# Binder variants against a nuclear transport factor 2 family protein

The target is a nuclear transport factor 2 family protein from Actinomycetota.

Target sequence: MHPDPRRRGLHEGVRNRARLAGPAAEPDRRGHRRDHARRDRALVRAVVGKRLDHIRSYYAALNTGDPDEVARHFTEDAVHYYTRLGPHEGARTIGEHTKLAVENLDGQWQIANGIEEGDQAVIEWSMTWRDPKTGERRLDRGTEWFLFRDGLIAEVRAYFHGGRRNRSGDLIGFDHKGRGHTVLE

Starting binder: MLSDRFKSLEEAYNLLVEVAREEFGEDFARKFSRSVDKLSEESRAAAFSFLKYYLGDAALERLE

Computed backbone of the complex, before any changes:
Amino acid sequence: MHPDPRRRGLHEGVRNRARLAGPAAEPDRRGHRRDHARRDRALVRAVVGKRLDHIRSYYAALNTGDPDEVARHFTEDAVHYYTRLGPHEGARTIGEHTKLAVENLDGQWQIANGIEEGDQAVIEWSMTWRDPKTGERRLDRGTEWFLFRDGLIAEVRAYFHGGRRNRSGDLIGFDHKGRGHTVLE
Amino acid sequence: MLSDRFKSLEEAYNLLVEVAREEFGEDFARKFSRSVDKLSEESRAAAFSFLKYYLGDAALERLE
């Protein structure tokens, strides 16, 4: 099957300078005032975004393909739900799934943006991978909700579009590239 | 999905590996099988789900 040109050009109509809206940027900026309550700005708000920092660390671990590095980010009994897969139960299983994707599909994950509040966070992500038969690059996109317990990820719910039948998980009419999302070249 | 679990899972898995050989090629099927052999027994359900997802409807049609 040849690539679908519609994904390459038509939906990438130019847009604004996309930029990642800092996921915790809004809550992280609470408490700052001009006069200049710099007083405890760093101290009070320094921990804002720590859930997203944990998720960024988790995503970096995904890209190593090391199951132990991935599993450290989760509670032992964590569950990762997927749109089209059955759930992966347990930190060990979640980590080993990552190894399969990296080893067999050259999987790589990116975060485009995210937000957090309390023990919850949500991100927009992409995963690039390679069709083993054709060598063609593919891209899945989605969002993941995270629930934290005791500083670790206890639950992930992944909603996404992709897979072999879709060359890209692009949203129709959205300027992924201009908004700073990863795109296929 | 697997009631008499071990046998049913193994049979479904072997079918999916065969579908993967047809869709992704012999080298992929062989490499994937080696990857699964290194997994814990608890994680082999993840291998089944992984393969089912990336094979898509071709896998679903064969499992029915």
């Amino acid at each position: 099957m040849h690539p679908d040109p519609r994904r390459r050009g038509l939906h990438e109509g130019v847009r604004n300078r996309a930029r990642l809206a800092g996921p915790a940027a809004e809550p992280d900026r609470r408490g700052h005032r001009r006069d200049h309550a710099r007083r405890d700005r760093a101290l009070v708000r320094a921990v804002v975004g720590k859930r997203l920092d944990h998720i960024r660390s988790y995503y970096a671990a995904l890209n190593t393909g090391d199951p132990d590095e991935v599993a450290r980010h989760f509670t032992e009994d964590a569950v990762h739900y997927y749109t089209r897969l059955g759930p992966h139960e347990g930190a060990r299983t979640i980590g080993e799934h990552t190894k399969l994707a990296v080893e067999n599909l050259d999987g790589q994950w990116q975060i485009a943006n995210g937000i957090e509040e309390g023990d919850q966070a949500v991100i927009e992500w992409s995963m690039t991978w390679r069709d083993p038969k054709t060598g063609e690059r593919r891209l899945d996109r989605g969002t993941e909700w995270f629930l934290f317990r005791d500083g670790l990820i206890a639950e992930v719910r992944a909603y996404f579009h992709g897979g072999r039948r879709n060359r890209s998980g692009d949203l129709i009419g959205f300027d992924h590239k201009g908004r700073g999302h990863t795109v296929l070249e | 999905m697997l009631s008499d679990r071990f046998k049913s899972l193994e049979e479904a898995y072997n079918l999916l590996v065969e579908v993967a050989r047809e869709e992704f090629g012999e080298d992929f099927a062989r490499k994937f099988s080696r990857s699964v052999d290194k997994l814990s027994e608890e994680s082999r359900a993840a291998a089944f789900s992984f393969l089912k997802y990336y094979l898509g409807d071709a896998a679903l049609e064969r499992l029915e």

All structures and binding outcomes here come from a computational model judging predicted interfaces, with nothing measured.

## Trial 1: F50→M

With F50→M in helix 3, the model rates the binder less likely to bind than the starting design, which serves as the reference. F50 lies against target H97, L100, A101 and L105, a largely hydrophobic patch. Methionine is hydrophobic too, but probably covers that surface less well than a broad, rigid ring. The variant cannot be placed reliably, so its contacts are unknown.

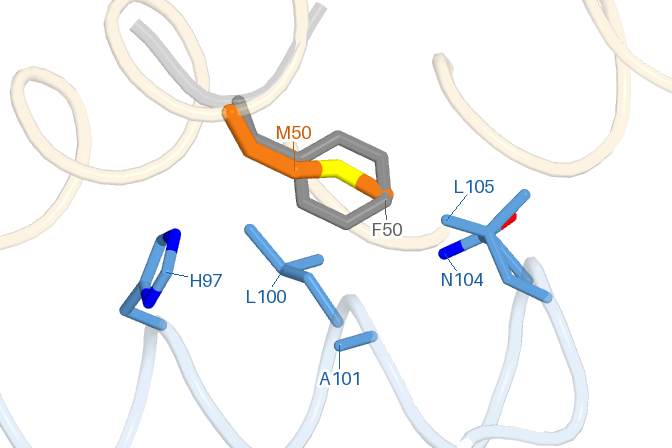
F50→M beside target H97, L100, A101 and L105, with the old side chain gray, the new one orange and target residues blue. Here and below, any dashes link polar atoms that lie close in one sampled model; the text follows the consensus of the predictions, so the two can differ.

## Trial 2: K31→F

K31→F, in helix 2, makes binding less likely by the model. K31 donates a hydrogen bond to the backbone of target E103, which a phenylalanine side chain cannot do. That may contribute, though there is no dependable structure of the variant to check.

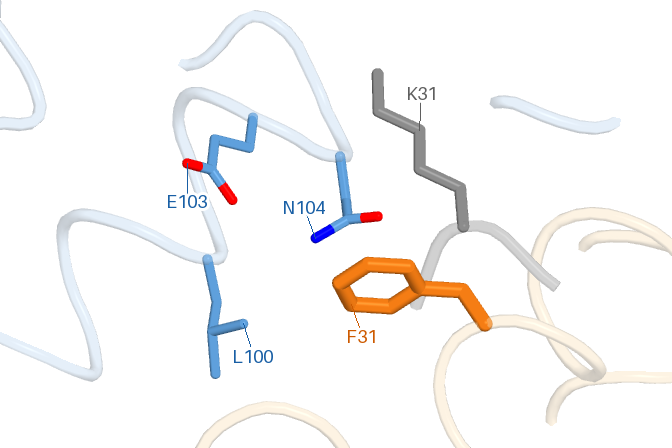
K31→F near target L100, E103 and N104.

## Trial 3: E23→A

The helix 1 change E23→A lowers the predicted likelihood of binding. E23 forms a salt bridge with target R164, and alanine has neither the charge nor the reach to replace it. Losing that pairing is a plausible cause, although the variant's position on the target is uncertain.

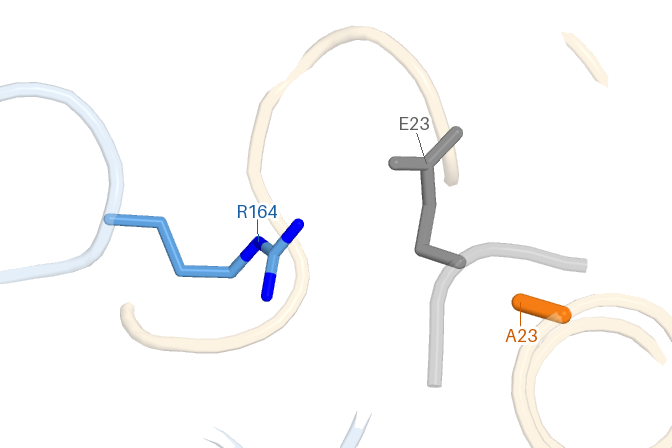
E23→A next to target R164.

## Trial 4: F32→Y, S40→N and E42→W

Together, F32→Y, S40→N and E42→W leave the binder far less likely to bind, by the model. In the reference, F32 in helix 2 rests on target N104, while loop residue S40 touches target R92 and hydrogen bonds to E96. Binder E42, in helix 3, only grazes target R92 and T93. No reliable complex emerges for the variant, and the loss cannot be assigned to one change.

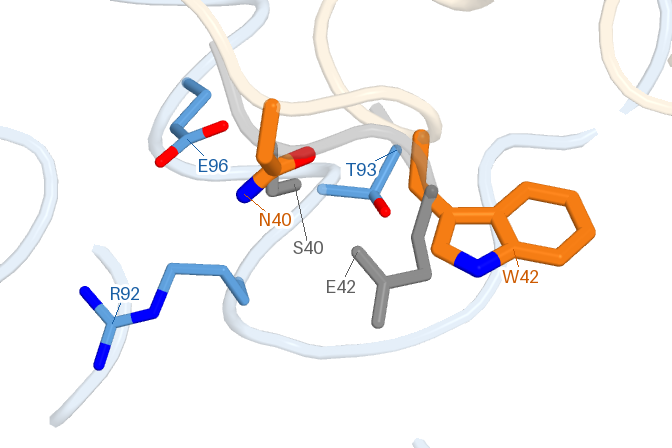
E42→W and S40→N with target R92, T93 and E96.

## Trial 5: S40→W

S40→W alone gives a design the model finds less likely to bind. Binder S40 hydrogen bonds to target E96 through both its backbone and its side chain. Tryptophan removes the hydroxyl and may be too bulky for this loop position, but the prediction settles on no clear arrangement. The starting design remains the reference.

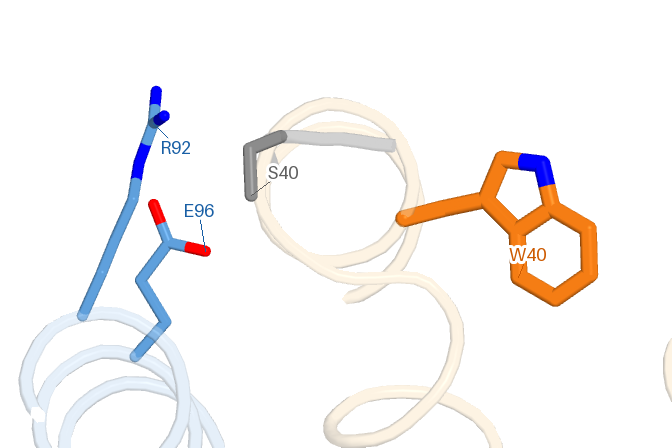
S40→W near target R92 and E96, with the variant laid onto the reference pose.

## Trial 6: F24→E

With F24→E in helix 1, the binder is more likely to bind, by the model. F24 leans on target P132 and R164. Glutamate keeps the R164 contact and adds a salt bridge to it, despite coming near the like charge of target D131. This charged part of the target seems to suit a polar side chain better than a hydrophobic ring.

Among other adjustments, binder S49 gains a hydrogen bond to target H88, while binder K31 loses its bond to target E103. This variant becomes the reference.

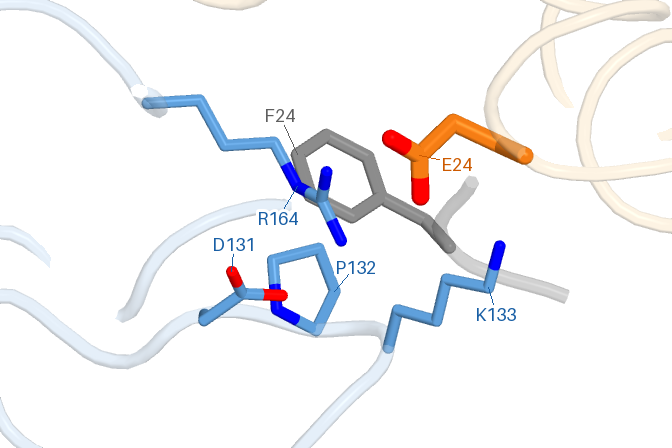
F24→E among target D131, P132, K133 and R164.

## Trial 7: E24→K, L39→A and S40→T

The model judges the combination of E24→K, L39→A and S40→T more likely to bind. K24 gives up target R164, forms a salt bridge with D131 and lies along K133, so a likely repulsion becomes an attraction. In the binder's loop, L39 only brushes target K99 and S40 bonds to target E96, whereas neither replacement keeps a steady contact.

The binder also shifts, and its Y53 gains contact with target L105 and hydrogen bonds to W129 and R167. The charge reversal is an appealing explanation, but it is not tested alone. All three changes carry forward.

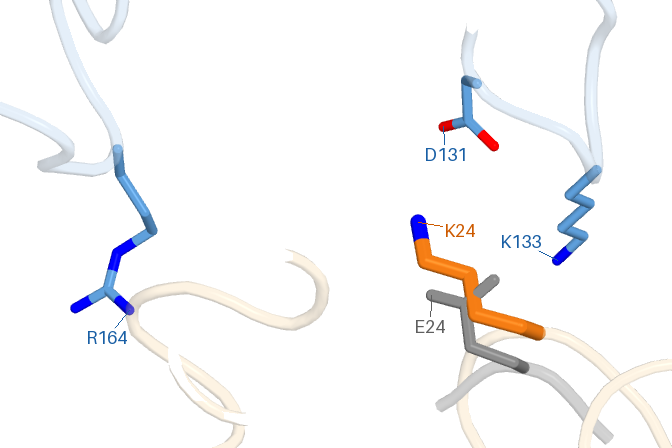
E24→K with target D131, K133 and R164.

## Trial 8: Y53→Q

Y53→Q in helix 3 is predicted to make binding less likely. The tyrosine nestles among target L85, L105, M127, W129 and F160, and its side chain hydrogen bonds to W129 and D140. Glutamine retains only L85 and bonds to target H97 instead. It can supply a polar group, but apparently cannot replace the ring's fit in this pocket.

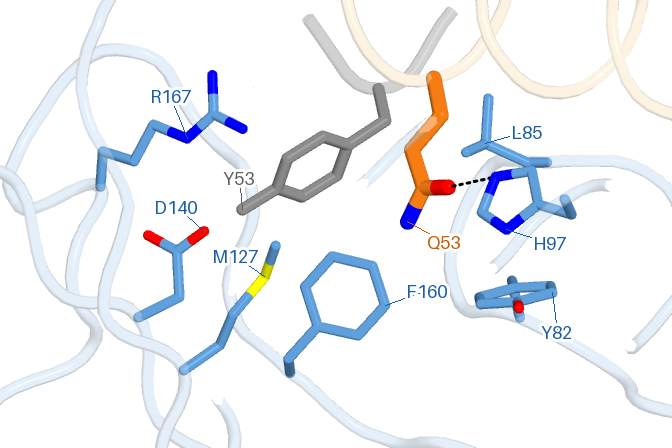
Y53→Q with target L85, H97, M127, D140 and F160.

## Trial 9: F50→N, K52→R and Y53→A

Binding is far less likely, by the model, after F50→N, K52→R and Y53→A in helix 3. In the reference, F50 covers the target patch around L100 and L105, K52 bonds to the backbone of target L85, and Y53 fills its pocket.

The variant docks differently, with all three new residues near target D53, R56, S57 or A60. Binder R52 pairs with target D53 but also approaches the positive R56. Removing two rings probably weakens the hold on the original site, though the individual effects are not separated.

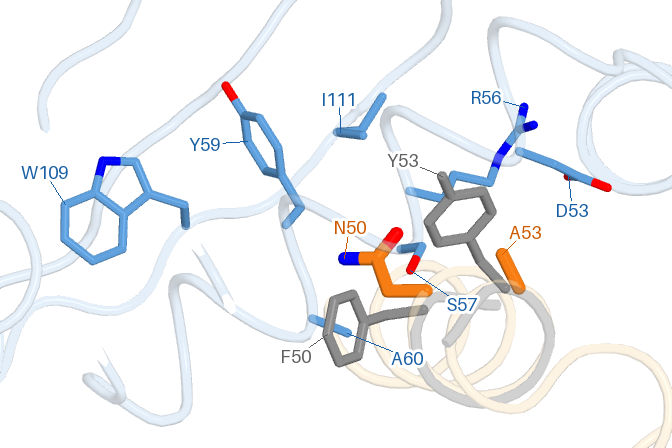
Y53→A and F50→N near target D53, R56, S57 and A60, with the old binder laid onto the new pose.

## Trial 10: R44→I

R44→I, in helix 3, makes the design more likely to bind according to the model. Neither side chain touches the target consistently, so direct contacts do not explain the result.

The effect may come through a shift in the binder's placement. Its F28 and K31 now meet target N104, and its K24 gains a backbone hydrogen bond to target K133 while losing the salt bridge with D131. I44 joins K24, A39 and T40 in the reference.

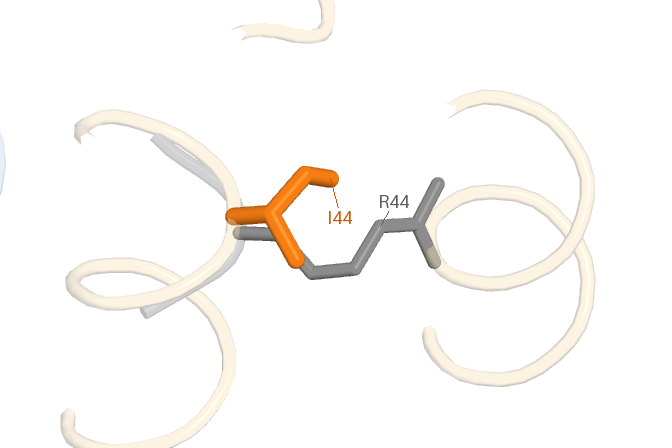
R44→I, with no target residue close enough to be drawn.

## Trial 11: K24→F

Restoring the starting residue with K24→F leaves the binder far less likely to bind, by the model. K24 contacts target K133 and bonds to it through the backbone, whereas F24 touches target P132 and K133 without that bond. Some contacts appear elsewhere, but binder D37 loses its salt bridge with target K99, and binder Y53 loses target L105. As in trial 6, a charged residue seems better suited here than phenylalanine.

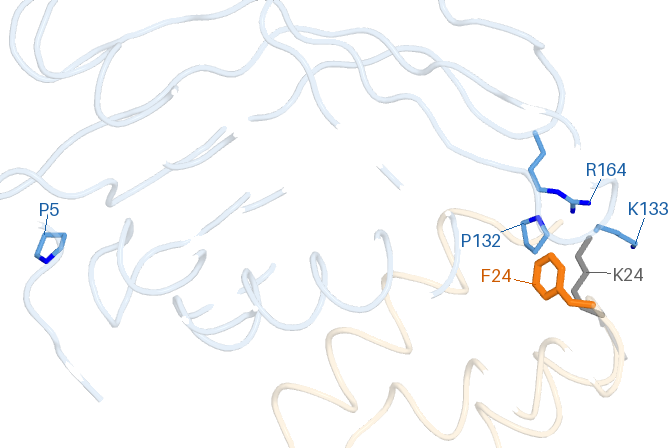
K24→F beside target P132, K133 and R164.

## Trial 12: Y53→M

The model rates the Y53→M variant less likely to bind. Y53 contacts target L85, L105 and F160 and hydrogen bonds to W129 and D140. Methionine keeps L85 but otherwise meets target D4 and R6, with neither hydrogen bond retained. Hydrophobic character alone appears insufficient for this pocket.

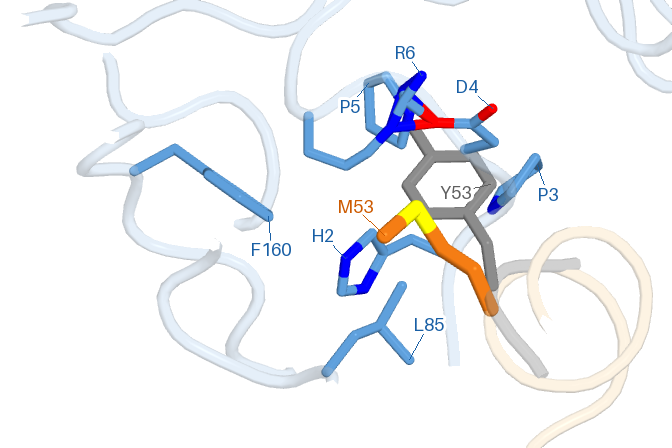
Y53→M with target D4, R6, L85 and F160.

## Trial 13: K31→N, S35→H and Y53→M

Combining K31→N, S35→H and Y53→M sharply lowers the predicted likelihood of binding. In helix 2 of the reference, K31 rests against target N104, and S35 touches target E103 while hydrogen bonding to N104 and, through its backbone, K99. The variant also lacks the Y53 ring and has no trustworthy placement. Since Y53→M alone costs less, the helix 2 changes probably add harm, perhaps because histidine crowds a space that suits serine.

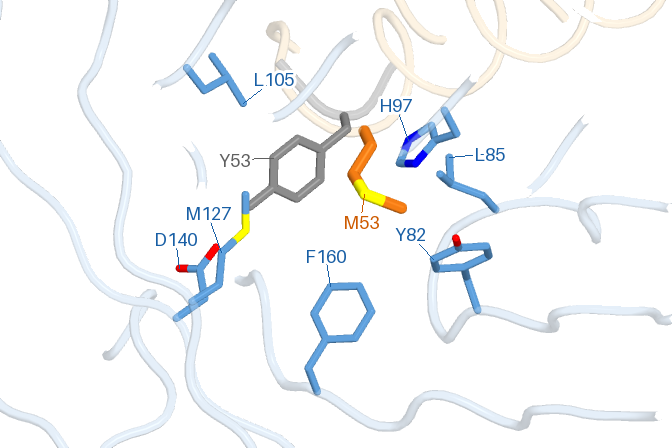
Y53→M among target L85, H97, L105, D140 and F160.

## Trial 14: Y53→Q

Made in the reference that now carries I44, Y53→Q is less likely to bind by the model. Glutamine again touches target L85 and bonds to H97, giving up the tyrosine's contacts with L105, F160, W129 and D140. The agreement with trial 8 suggests that the preference for tyrosine survives the binder's shift.

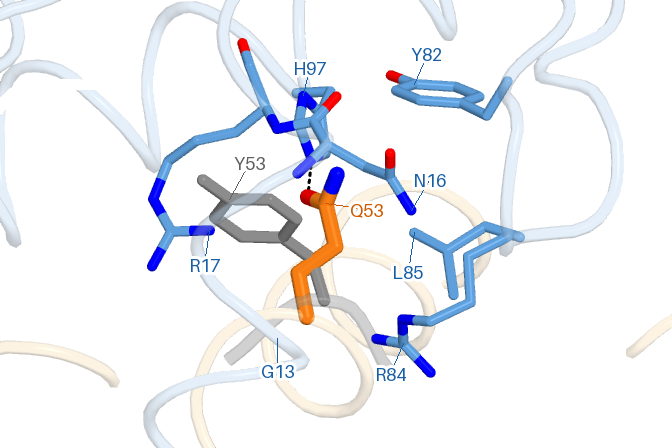
Y53→Q near target Y82, R84, L85 and H97.

## Trial 15: Y53→V

After Y53→V, the model considers binding far less likely. Valine touches target P5 and L85, losing L105, F160 and the hydrogen bonds to W129 and D140. Binder K24, F28 and Y54 lose contacts too. A short, branched side chain presumably fills in for tyrosine even less well than the longer glutamine or methionine.

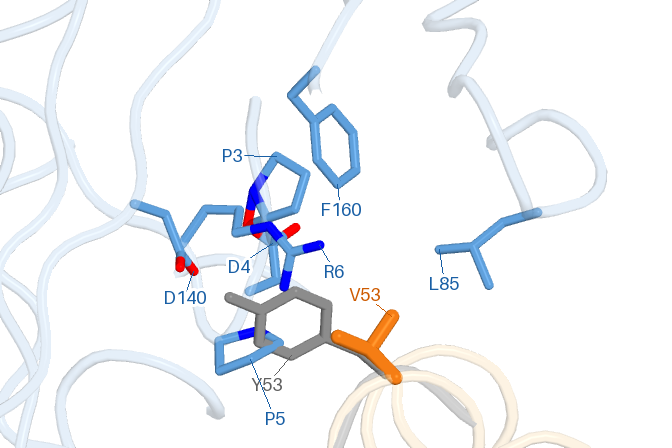
Y53→V with target P5, L85, D140 and F160.

## Trial 16: F28→Y, S49→N and Y53→M

A binder carrying F28→Y, S49→N and Y53→M is far less likely to bind, by the model. In helix 2, Y28 keeps the phenylalanine's contacts with target N104 and P132 and adds a hydrogen bond to N104. In helix 3, N49 keeps the serine's bond to target H88 and adds one to the G86 backbone.

M53, however, lies against target Y82, L85 and H97 without the tyrosine's bonds, and binder Y54 loses its hold on target D131. The extra hydrogen bonds evidently do not compensate, though the contacts leave unclear why this fares worse than Y53→M alone.

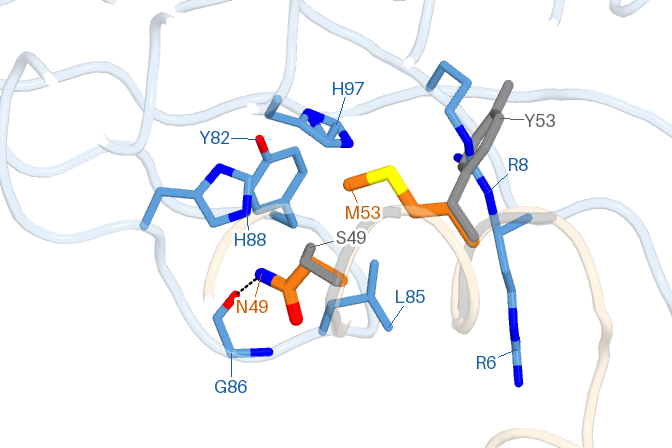
Y53→M and S49→N with target Y82, L85, G86, H88 and H97.

## Trial 17: F50→K, Y53→F and Y54→N

F50→K, Y53→F and Y54→N together make binding far less likely in the model's estimate. In the reference, Y54 in helix 3 lies against target L105, W129, D131 and P132, and bonds to D131 and the K133 backbone. The changes remove that ring, strip the hydroxyl from binder position 53 and put a charge where F50 meets target leucines. Each could hurt, but none is isolated and the variant's binding mode is unresolved.

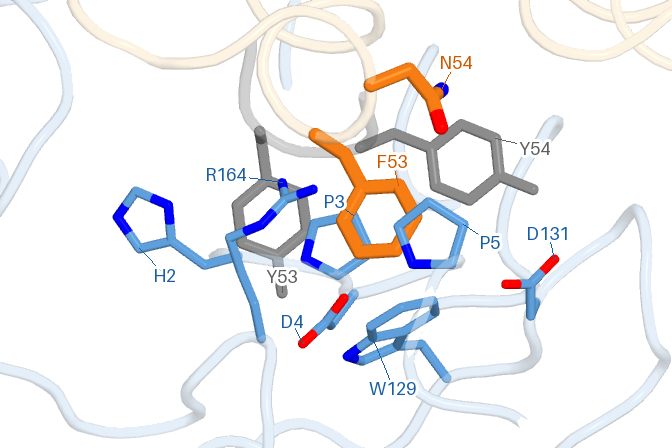
Y53→F and Y54→N near target W129, D131 and R164, with the variant laid onto the reference pose.

## Trial 18: F28→Y, F50→Y and Y53→H

With F28→Y, F50→Y and Y53→H, the design is predicted to be far less likely to bind. All three positions stay aromatic, yet no convincing complex results. Hydroxyls are added where F28 meets target N104 and P132 and where F50 covers target L100, A101, N104 and L105. The latter may be costly to bury, and histidine may not reach target W129 and D140 as tyrosine does. Neither idea is tested separately.

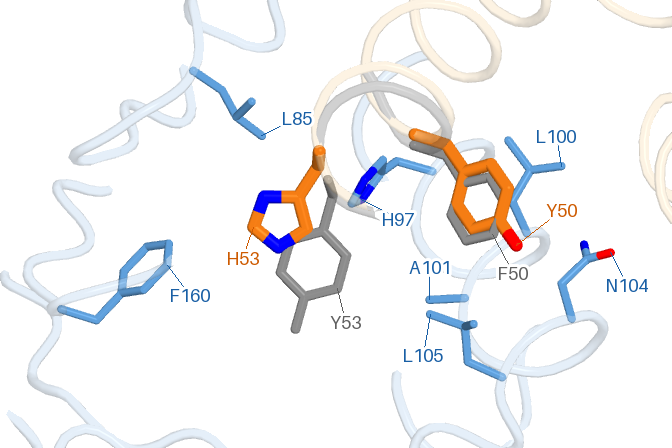
Y53→H and F50→Y with target L85, L100, A101, L105 and F160.

## The final design: F24→K, L39→A, S40→T and R44→I

The best design is the reference established in trial 10, which the model finds far more likely to bind than the start. Its interface is predicted with confidence.

Final binder: MLSDRFKSLEEAYNLLVEVAREEKGEDFARKFSRSVDKATEESIAAAFSFLKYYLGDAALERLE

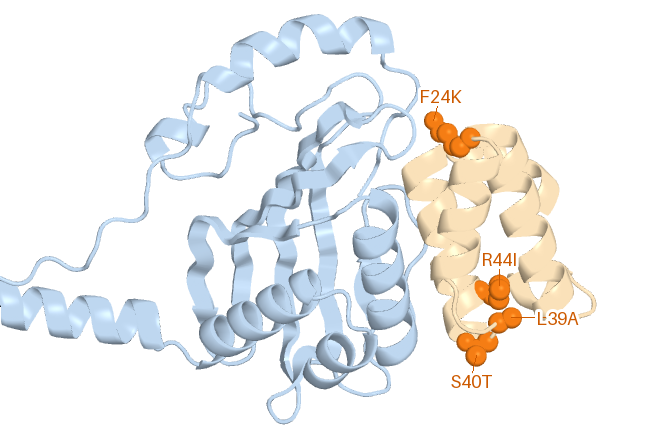
The whole final complex, with the target pale blue, the binder pale orange and side chains that differ from the start as orange spheres.

## What this target wants from a binder

The predictions favor an aromatic core on binder helix 3. F50 covers the hydrophobic patch at target L100, A101 and L105. Binder Y53 combines ring contacts with hydrogen bonds to target W129 and D140, and has the strongest support, since glutamine, methionine and valine each fare worse alone. Binder Y54 spans target L105 to K133, though it is only changed in combination.

Around that core, the model prefers a charged residue at binder position 24, with lysine in the best design. Binder F28, K31, F32 and the small, polar S35 gather around target N104, while binder D37 pairs with target K99 and binder S49 bonds to target H88. Isoleucine is favored over arginine at binder position 44, apparently indirectly.

The predictions argue against phenylalanine at binder positions 24 or 31, alanine at 23, tryptophan at 40, and replacing F50 or Y53, even in designs that gain hydrogen bonds elsewhere.